# Designing a helical minibinder against RimI

The starting design is an 89-residue minibinder that lays two helices against RimI, the ribosomal protein S18 acetylase of Pseudomonadota.

Target sequence: MFRCRSTNQPVTPALAMMEIQIATSEDCRAIAELHVQVWQYAYRDILPEQYLASLSVTEREAMWRRVVEGQTAQLLVARIAGGVVGFVAFGTSRDEDASTDRAEIWAIYVNVTFWSMGVGRHLWLQAQQRILAEEYKSVSLWVLAENERALRFYERAGFVVEPQSRKSFELGGTTVEELRYSRGVG

Starting design: MDAAAAARISEELAARLWALLETAFRRLVRLRRRAERRGRRRRSRRRRRRLRELRALVRRLFRRLFYGDSPMNVREAIEELEELLRELR

The two are predicted to dock like this:
Amino acid sequence: MFRCRSTNQPVTPALAMMEIQIATSEDCRAIAELHVQVWQYAYRDILPEQYLASLSVTEREAMWRRVVEGQTAQLLVARIAGGVVGFVAFGTSRDEDASTDRAEIWAIYVNVTFWSMGVGRHLWLQAQQRILAEEYKSVSLWVLAENERALRFYERAGFVVEPQSRKSFELGGTTVEELRYSRGVG
Amino acid sequence: MDAAAAARISEELAARLWALLETAFRRLVRLRRRAERRGRRRRSRRRRRRLRELRALVRRLFRRLFYGDSPMNVREAIEELEELLRELR
């Protein structure tokens, strides 16, 4: 029985039935729907409402389909009772300054109704196992500085902010900041 | 041209952009791995500049495709990727 969220609480029956599998093109619609829904909820106080309302499931589905078919990243899905409840995308770092032995978490999202049940932790642990098996020495990710829930999740997973990594860019007509977090693997 | 035909053309351009982006990314990964295995190789100043430009463009395009923000001139992005890939063949 898996333990969730750095606690000794037992795993719920629904989590015990969770399967984590390599995504196929057939999963990309469900992944896209989850991606949009999570963004609309998680960023509702960070990003403009009209930008979030404009997010397109169809465009996200096309993007994830190309990732899967082109194998530009690995994509895992978490399923409970056949339904996709979360996903993680990871691969070789896309950053200009990365060595070949640095991986990157491109995205990790969990259906909001399954938050705080360990789905994200299990997705991360499965990604970590594959990253280690592919002989990466470190892994990094970018996270919006104002996304406190994500920051706490990554910190509990052992990620540490890289000093001076802060980058600003425009998103939906507002200026946002990202921070790079990283950790060793292995 | 009806709406269905216009949508198909836009989708085809997006698919072409993505294919070029994947090609560029794979090229950059291979070049990075080769440099690390062989040690430093002399390259012209122009080639080093073009590599930096390709890396920056690739990272920028991944970000914009991921966030889906701001209209991107897909045709201009395709042209820029094609030129950089040609010069770095």

The binder's first helix runs from target M63 and R66, past T72, to the loop around T100. Its second helix meets target R94, D95 and E96, then ends with F66 and Y67 against target W39. All structures and binding effects here are computed predictions, not measurements.

## Step 1: A15→D

The A15→D variant is predicted to bind tighter than the starting design. Alanine only grazes target R66, whereas aspartate forms a salt bridge with it, the likely source of the gain in this setting. The variant becomes the working design.

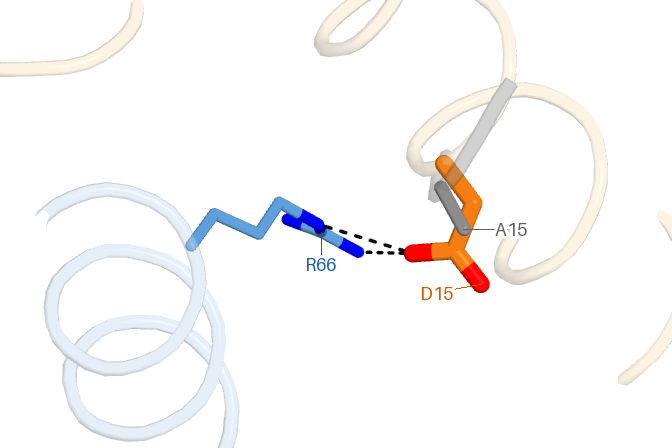
A15→D beside target R66, with the old side chain gray, the new one orange and target residues blue. Throughout, dashed lines are the polar contacts of just the one model drawn; the text goes by what most predictions agree on, which may be fewer bonds.

## Step 2: A19→G/F66→Q/Y67→R

For A19→G/F66→Q/Y67→R, predicted affinity is far lower than for the working design, and the variant has no reliable placement. It gives up aromatic rings that cover target H35, W39, F169 and L171, while glycine may loosen the first helix. These effects cannot be separated, and the set is dropped.

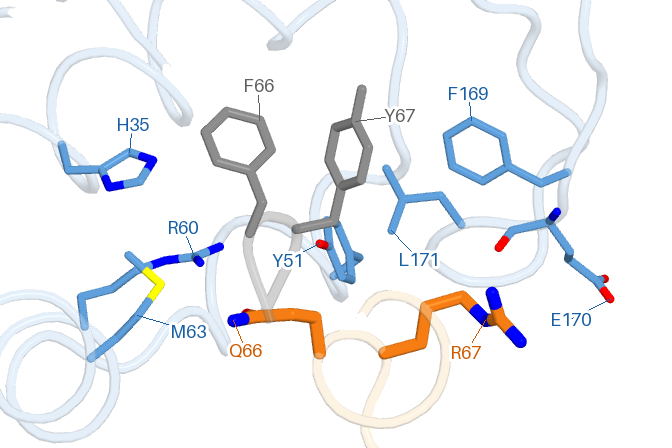
F66→Q/Y67→R laid onto the earlier design's pose, near target H35, Y51, F169 and L171.

## Step 3: E22→D/V29→A/R33→M

Introduced into the working design, E22→D/V29→A/R33→M produces a large predicted loss in binding, leaving the pose uncertain. The original residues lie along target G70, T72, T92 and T100. Shorter or uncharged replacements may follow this surface poorly, and none is kept.

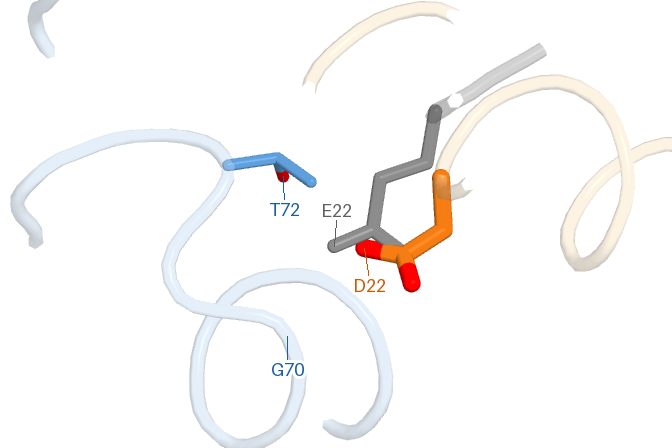
E22→D beside target G70 and T72.

## Step 4: E36→L/R55→W/F62→A/G68→Y

The E36→L/R55→W/F62→A/G68→Y variant is expected to bind far more weakly and finds no convincing pose. Leucine cannot make binder E36's hydrogen bonds to target T100, and alanine lacks the ring that F62 sets against target R94 and W106. Either could matter, as could the added bulk at 55 and 68. The working design stands.

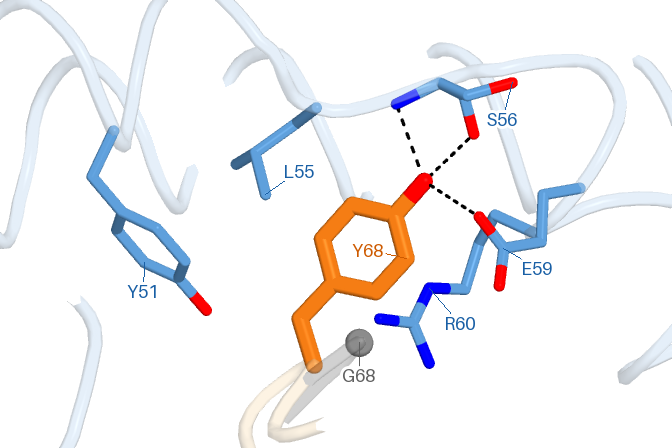
G68→Y near target Y51, E59 and R60.

## Step 5: R32→K/R55→V/Y67→R

With R32→K/R55→V/Y67→R, computed affinity is far lower, and the complex cannot be modelled with confidence. In the working design, R32 hydrogen-bonds to the backbone of target A98, R55 rests on target E96, and Y67 reaches target W39 and E178. Disturbing these separate sites together may be too much, and the variant is discarded.

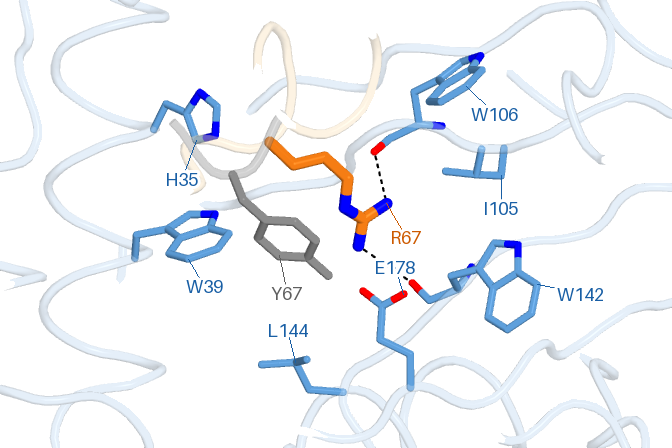
Y67→R with target W39, W142, L144 and E178.

## Step 6: E22→L/R60→D/L65→I

In the working design, E22→L/R60→D/L65→I produces a predicted gain in binding. Leucine keeps the contact with target T72 without bringing a charge to it. Binder position 60 has no lasting contact before or after, and I65 retains the backbone hydrogen bond to target R60.

Binder F25 and F66 also settle against target W106, and binder R32 gains a hydrogen bond to target T92. Better nonpolar packing is a plausible explanation, though no single substitution can be credited. All three carry forward.

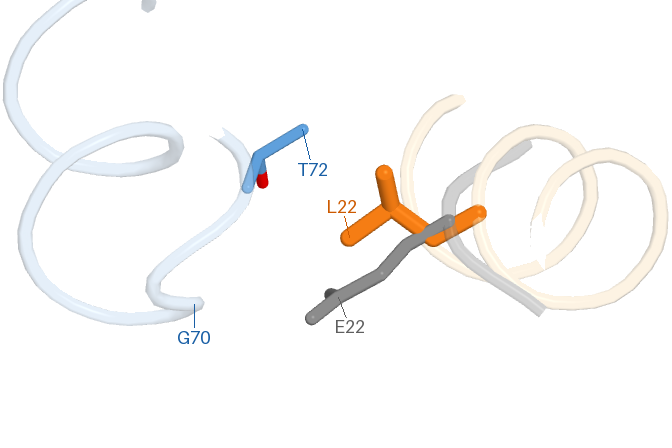
E22→L beside target G70 and T72.

## Step 7: R52→Q/R55→W

The R52→Q/R55→W variant is predicted to bind tighter. Position 52 only brushes target E96 either way, but tryptophan at 55 spreads across target R94, D95 and E96, where arginine meets only E96. The broader cover may outweigh some contacts lost by binder R32 and A56. The pair joins the working design.

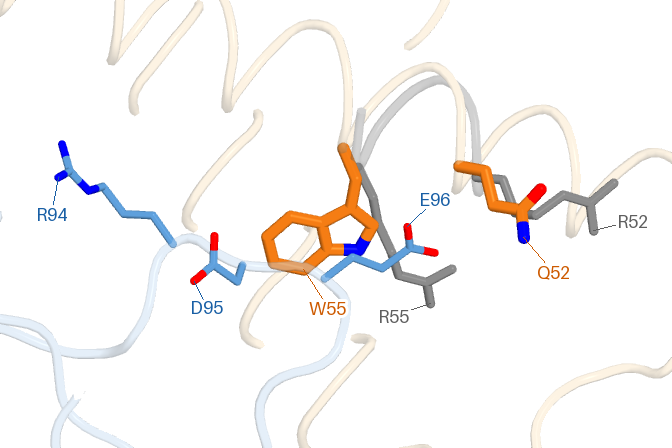
R52→Q/R55→W at target R94, D95 and E96.

## Step 8: R26→E/R34→E/W55→T

For R26→E/R34→E/W55→T, predicted affinity is similar to that of the working design. Position 26 trades a hydrogen bond to the backbone of target G70 for one to T72, position 34 stays off the interface, and threonine at 55 touches only target E96. Binder W18, A19 and L22 gain packing on target M63 or R66 while binder R32 loses contacts, so the changes may cancel. The set is not adopted.

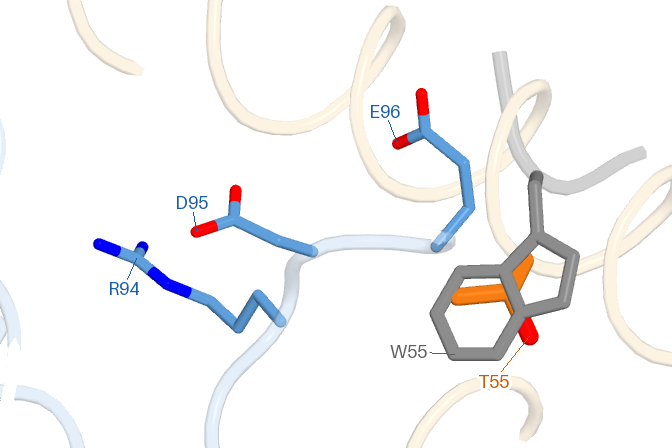
W55→T at target R94, D95 and E96.

## Step 9: Y67→R

On its own, Y67→R produces a loss in predicted binding. Arginine still contacts target W39, F169 and L171, and it replaces tyrosine's hydrogen bond and packing at target E178 with a salt bridge. This largely nonpolar pocket seems to prefer an aromatic ring even to a matched charge. Tyrosine stays.

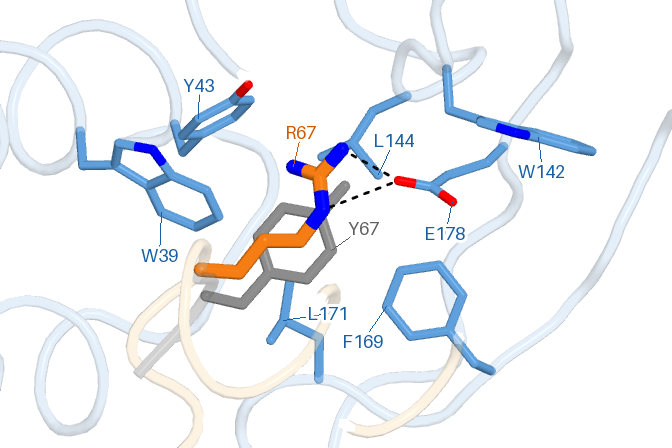
Y67→R among target W39, F169, L171 and E178.

## Step 10: R33→L/E36→S/R59→W

The R33→L/E36→S/R59→W variant is expected to bind far more weakly, with no dependable pose. Binder R33 and E36 normally hold target T100, and binder R59 forms salt bridges with target D95 and E104. Serine is probably too short to stand in for glutamate, and tryptophan has no charge to offer. The set is dropped.

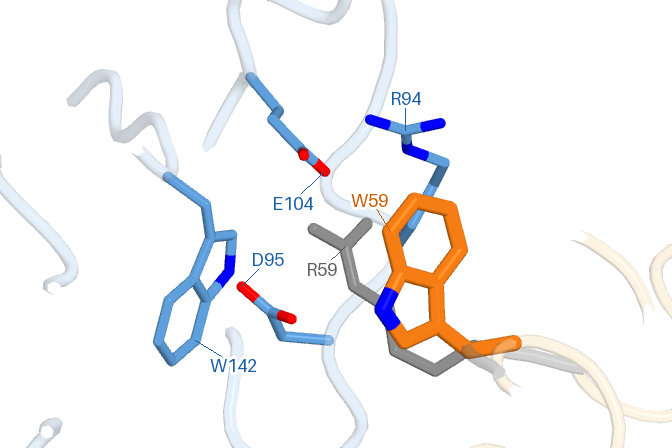
R59→W laid onto the earlier design's pose, with target R94, D95, E104 and W142.

## Step 11: R26→E/V29→L/Q52→N/F62→Y

With R26→E/V29→L/Q52→N/F62→Y, modelled affinity is far lower. Tyrosine at 62 hydrogen-bonds to target R94 but loses phenylalanine's packing on W106. L29 presses on target T92, which binder F25 leaves, and binder L22 comes off target T72. Position 26 loses its bond to target G70, while 52 remains marginal. Disrupted packing in the middle of the interface may explain the drop, and nothing is kept.

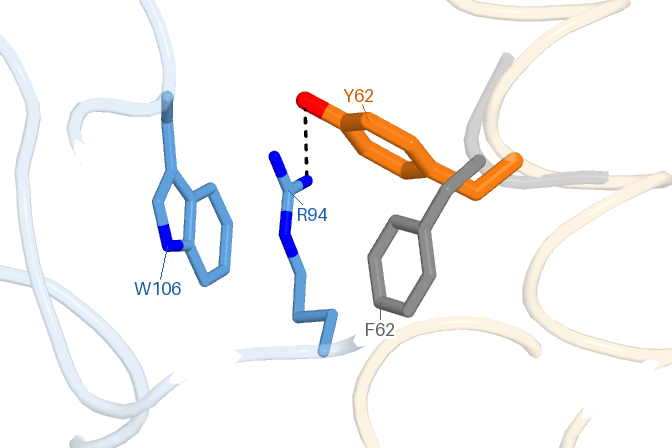
F62→Y beside target R94 and W106.

## Step 12: E11→S/A14→S/D15→A

Introduced together, E11→S/A14→S/D15→A produces essentially no net change in predicted binding. The salt bridge from step 1 disappears, and all three new residues only skim target R66. The bridge may be dispensable by now, or the serines may compensate, but the contacts do not say which. The working design keeps D15.

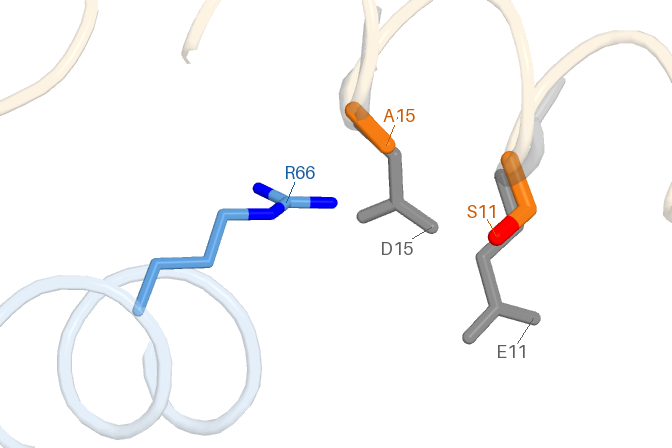
E11→S/D15→A near target R66.

## Step 13: R59→Y

The R59→Y variant is predicted to bind more weakly. Tyrosine loses the salt bridges to target D95 and E104 and makes only glancing contact with R94 and W142. Pairing with the acidic residues appears to be worth more than relieving the repulsion from target R94. Arginine stays.

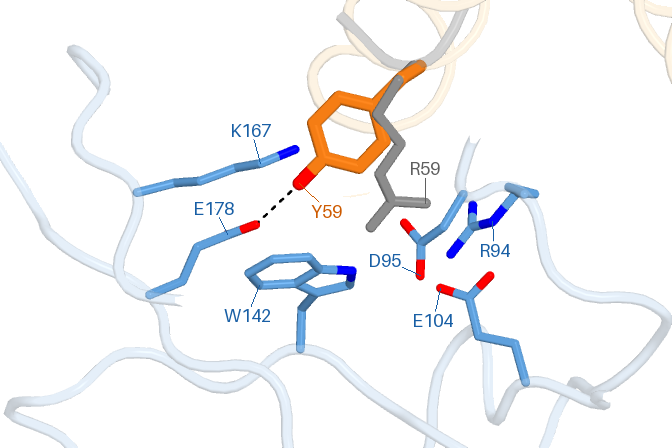
R59→Y among target R94, D95, E104 and W142.

## Step 14: W18→M/R26→E/W55→T/F66→Q

For W18→M/R26→E/W55→T/F66→Q, predicted affinity is higher. Flexible methionine packs on target M63 and R66, where tryptophan meets R66 and V67. Glutamine at 66 leaves target M63, W64 and W106 for W39, keeping the backbone hydrogen bond to target R60. E26 rests on target T72 and T55 on E96. Binder S10 and A14 now engage target E59, although binder R32 loses some hydrogen bonds.

The substitutions at 26 and 55 belonged to the neutral set in step 8, which hints that M18 or Q66 matters more, though neither is tested alone. All four carry forward.

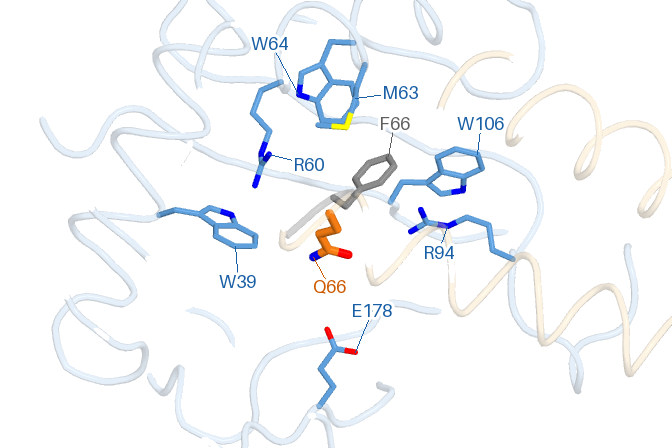
F66→Q among target W39, R60, M63, W64 and W106.

## Step 15: R32→K/Y67→R

In the new working design, R32→K/Y67→R produces a large predicted loss in binding, and no trustworthy pose emerges. Y67→R alone cost less in step 9. This suggests that lysine, despite its charge, poorly replaces arginine at target A98 and T100, though the background has also changed. Both are dropped.

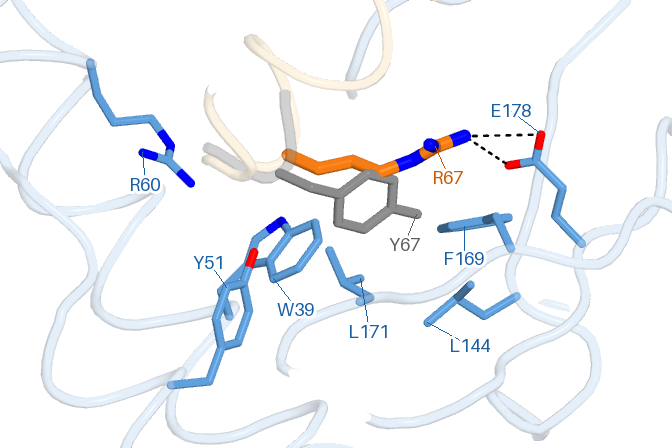
Y67→R with target W39, F169, L171 and E178.

## Step 16: R32→M

The R32→M variant is predicted to bind far more weakly. Methionine still lies against target T100 but cannot donate the hydrogen bond to the A98 backbone. Binder Q52 and Q66 also lose their packing on target E96 and W39. Arginine's guanidinium group may therefore help seat the whole binder, and it is retained.

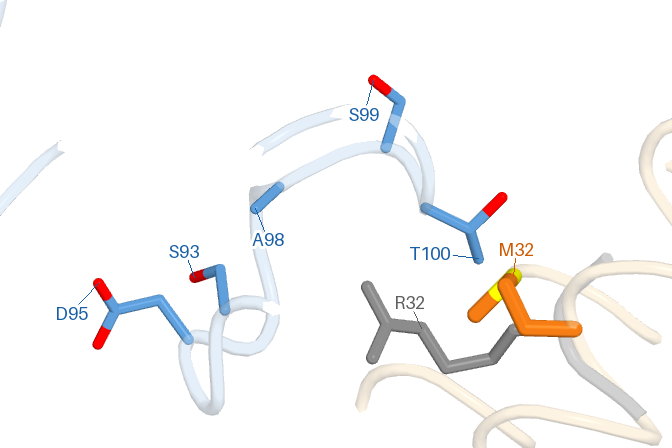
R32→M beside target A98, S99 and T100.

## Step 17: R40→G/F62→M

With R40→G/F62→M, computed affinity is lower. Loop position 40 has no stable target contact in either form, and methionine at 62 still meets target R94 and W106. Binder S10 and A14 slip off target E59, and binder L22 off W106. A flat ring may brace this region better, but a looser loop could also contribute. The pair is not kept.

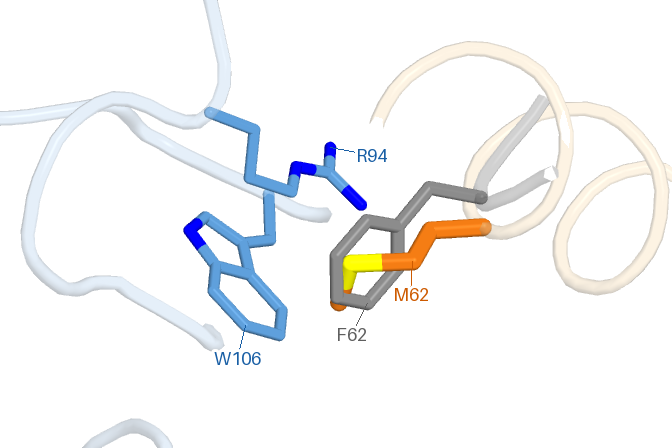
F62→M beside target R94 and W106.

## What RimI wants from a binder

The best design comes from step 14. It has a confidently modelled interface and is predicted to bind far better than the start.

Final design: MDAAAAARISEELADRLMALLLTAFERLVRLRRRAERRGRRRRSRRRRRRLQELTALVRDLFRRIQYGDSPMNVREAIEELEELLRELR

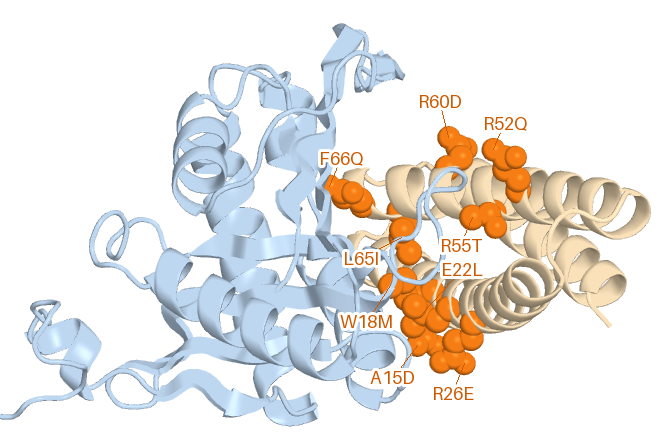
The final complex, with the target pale blue, the binder pale orange and side chains that differ from the start as orange spheres.

Single substitutions give the clearest guidance. The predictions favor arginine at binder position 32 for the target backbone at A98, arginine at 59 for target D95 and E104, and tyrosine at 67 for the pocket of target W39, F169, L171 and E178. Aspartate at 15, facing target R66, helps early but appears less essential.

Grouped substitutions more tentatively favor phenylalanine at 62 against target R94 and W106, glutamate at 36 for target T100, and nonpolar residues at 18 and 22 along target M63, R66 and T72. Binder F25, never varied, packs between these regions. Positions 26, 55 and 66 accept quite different side chains.

The predictions argue against removing the arginines at 32 and 59, trading the rings at 62 and 67 for flexible chains, or gaining a polar contact at the expense of aromatic packing.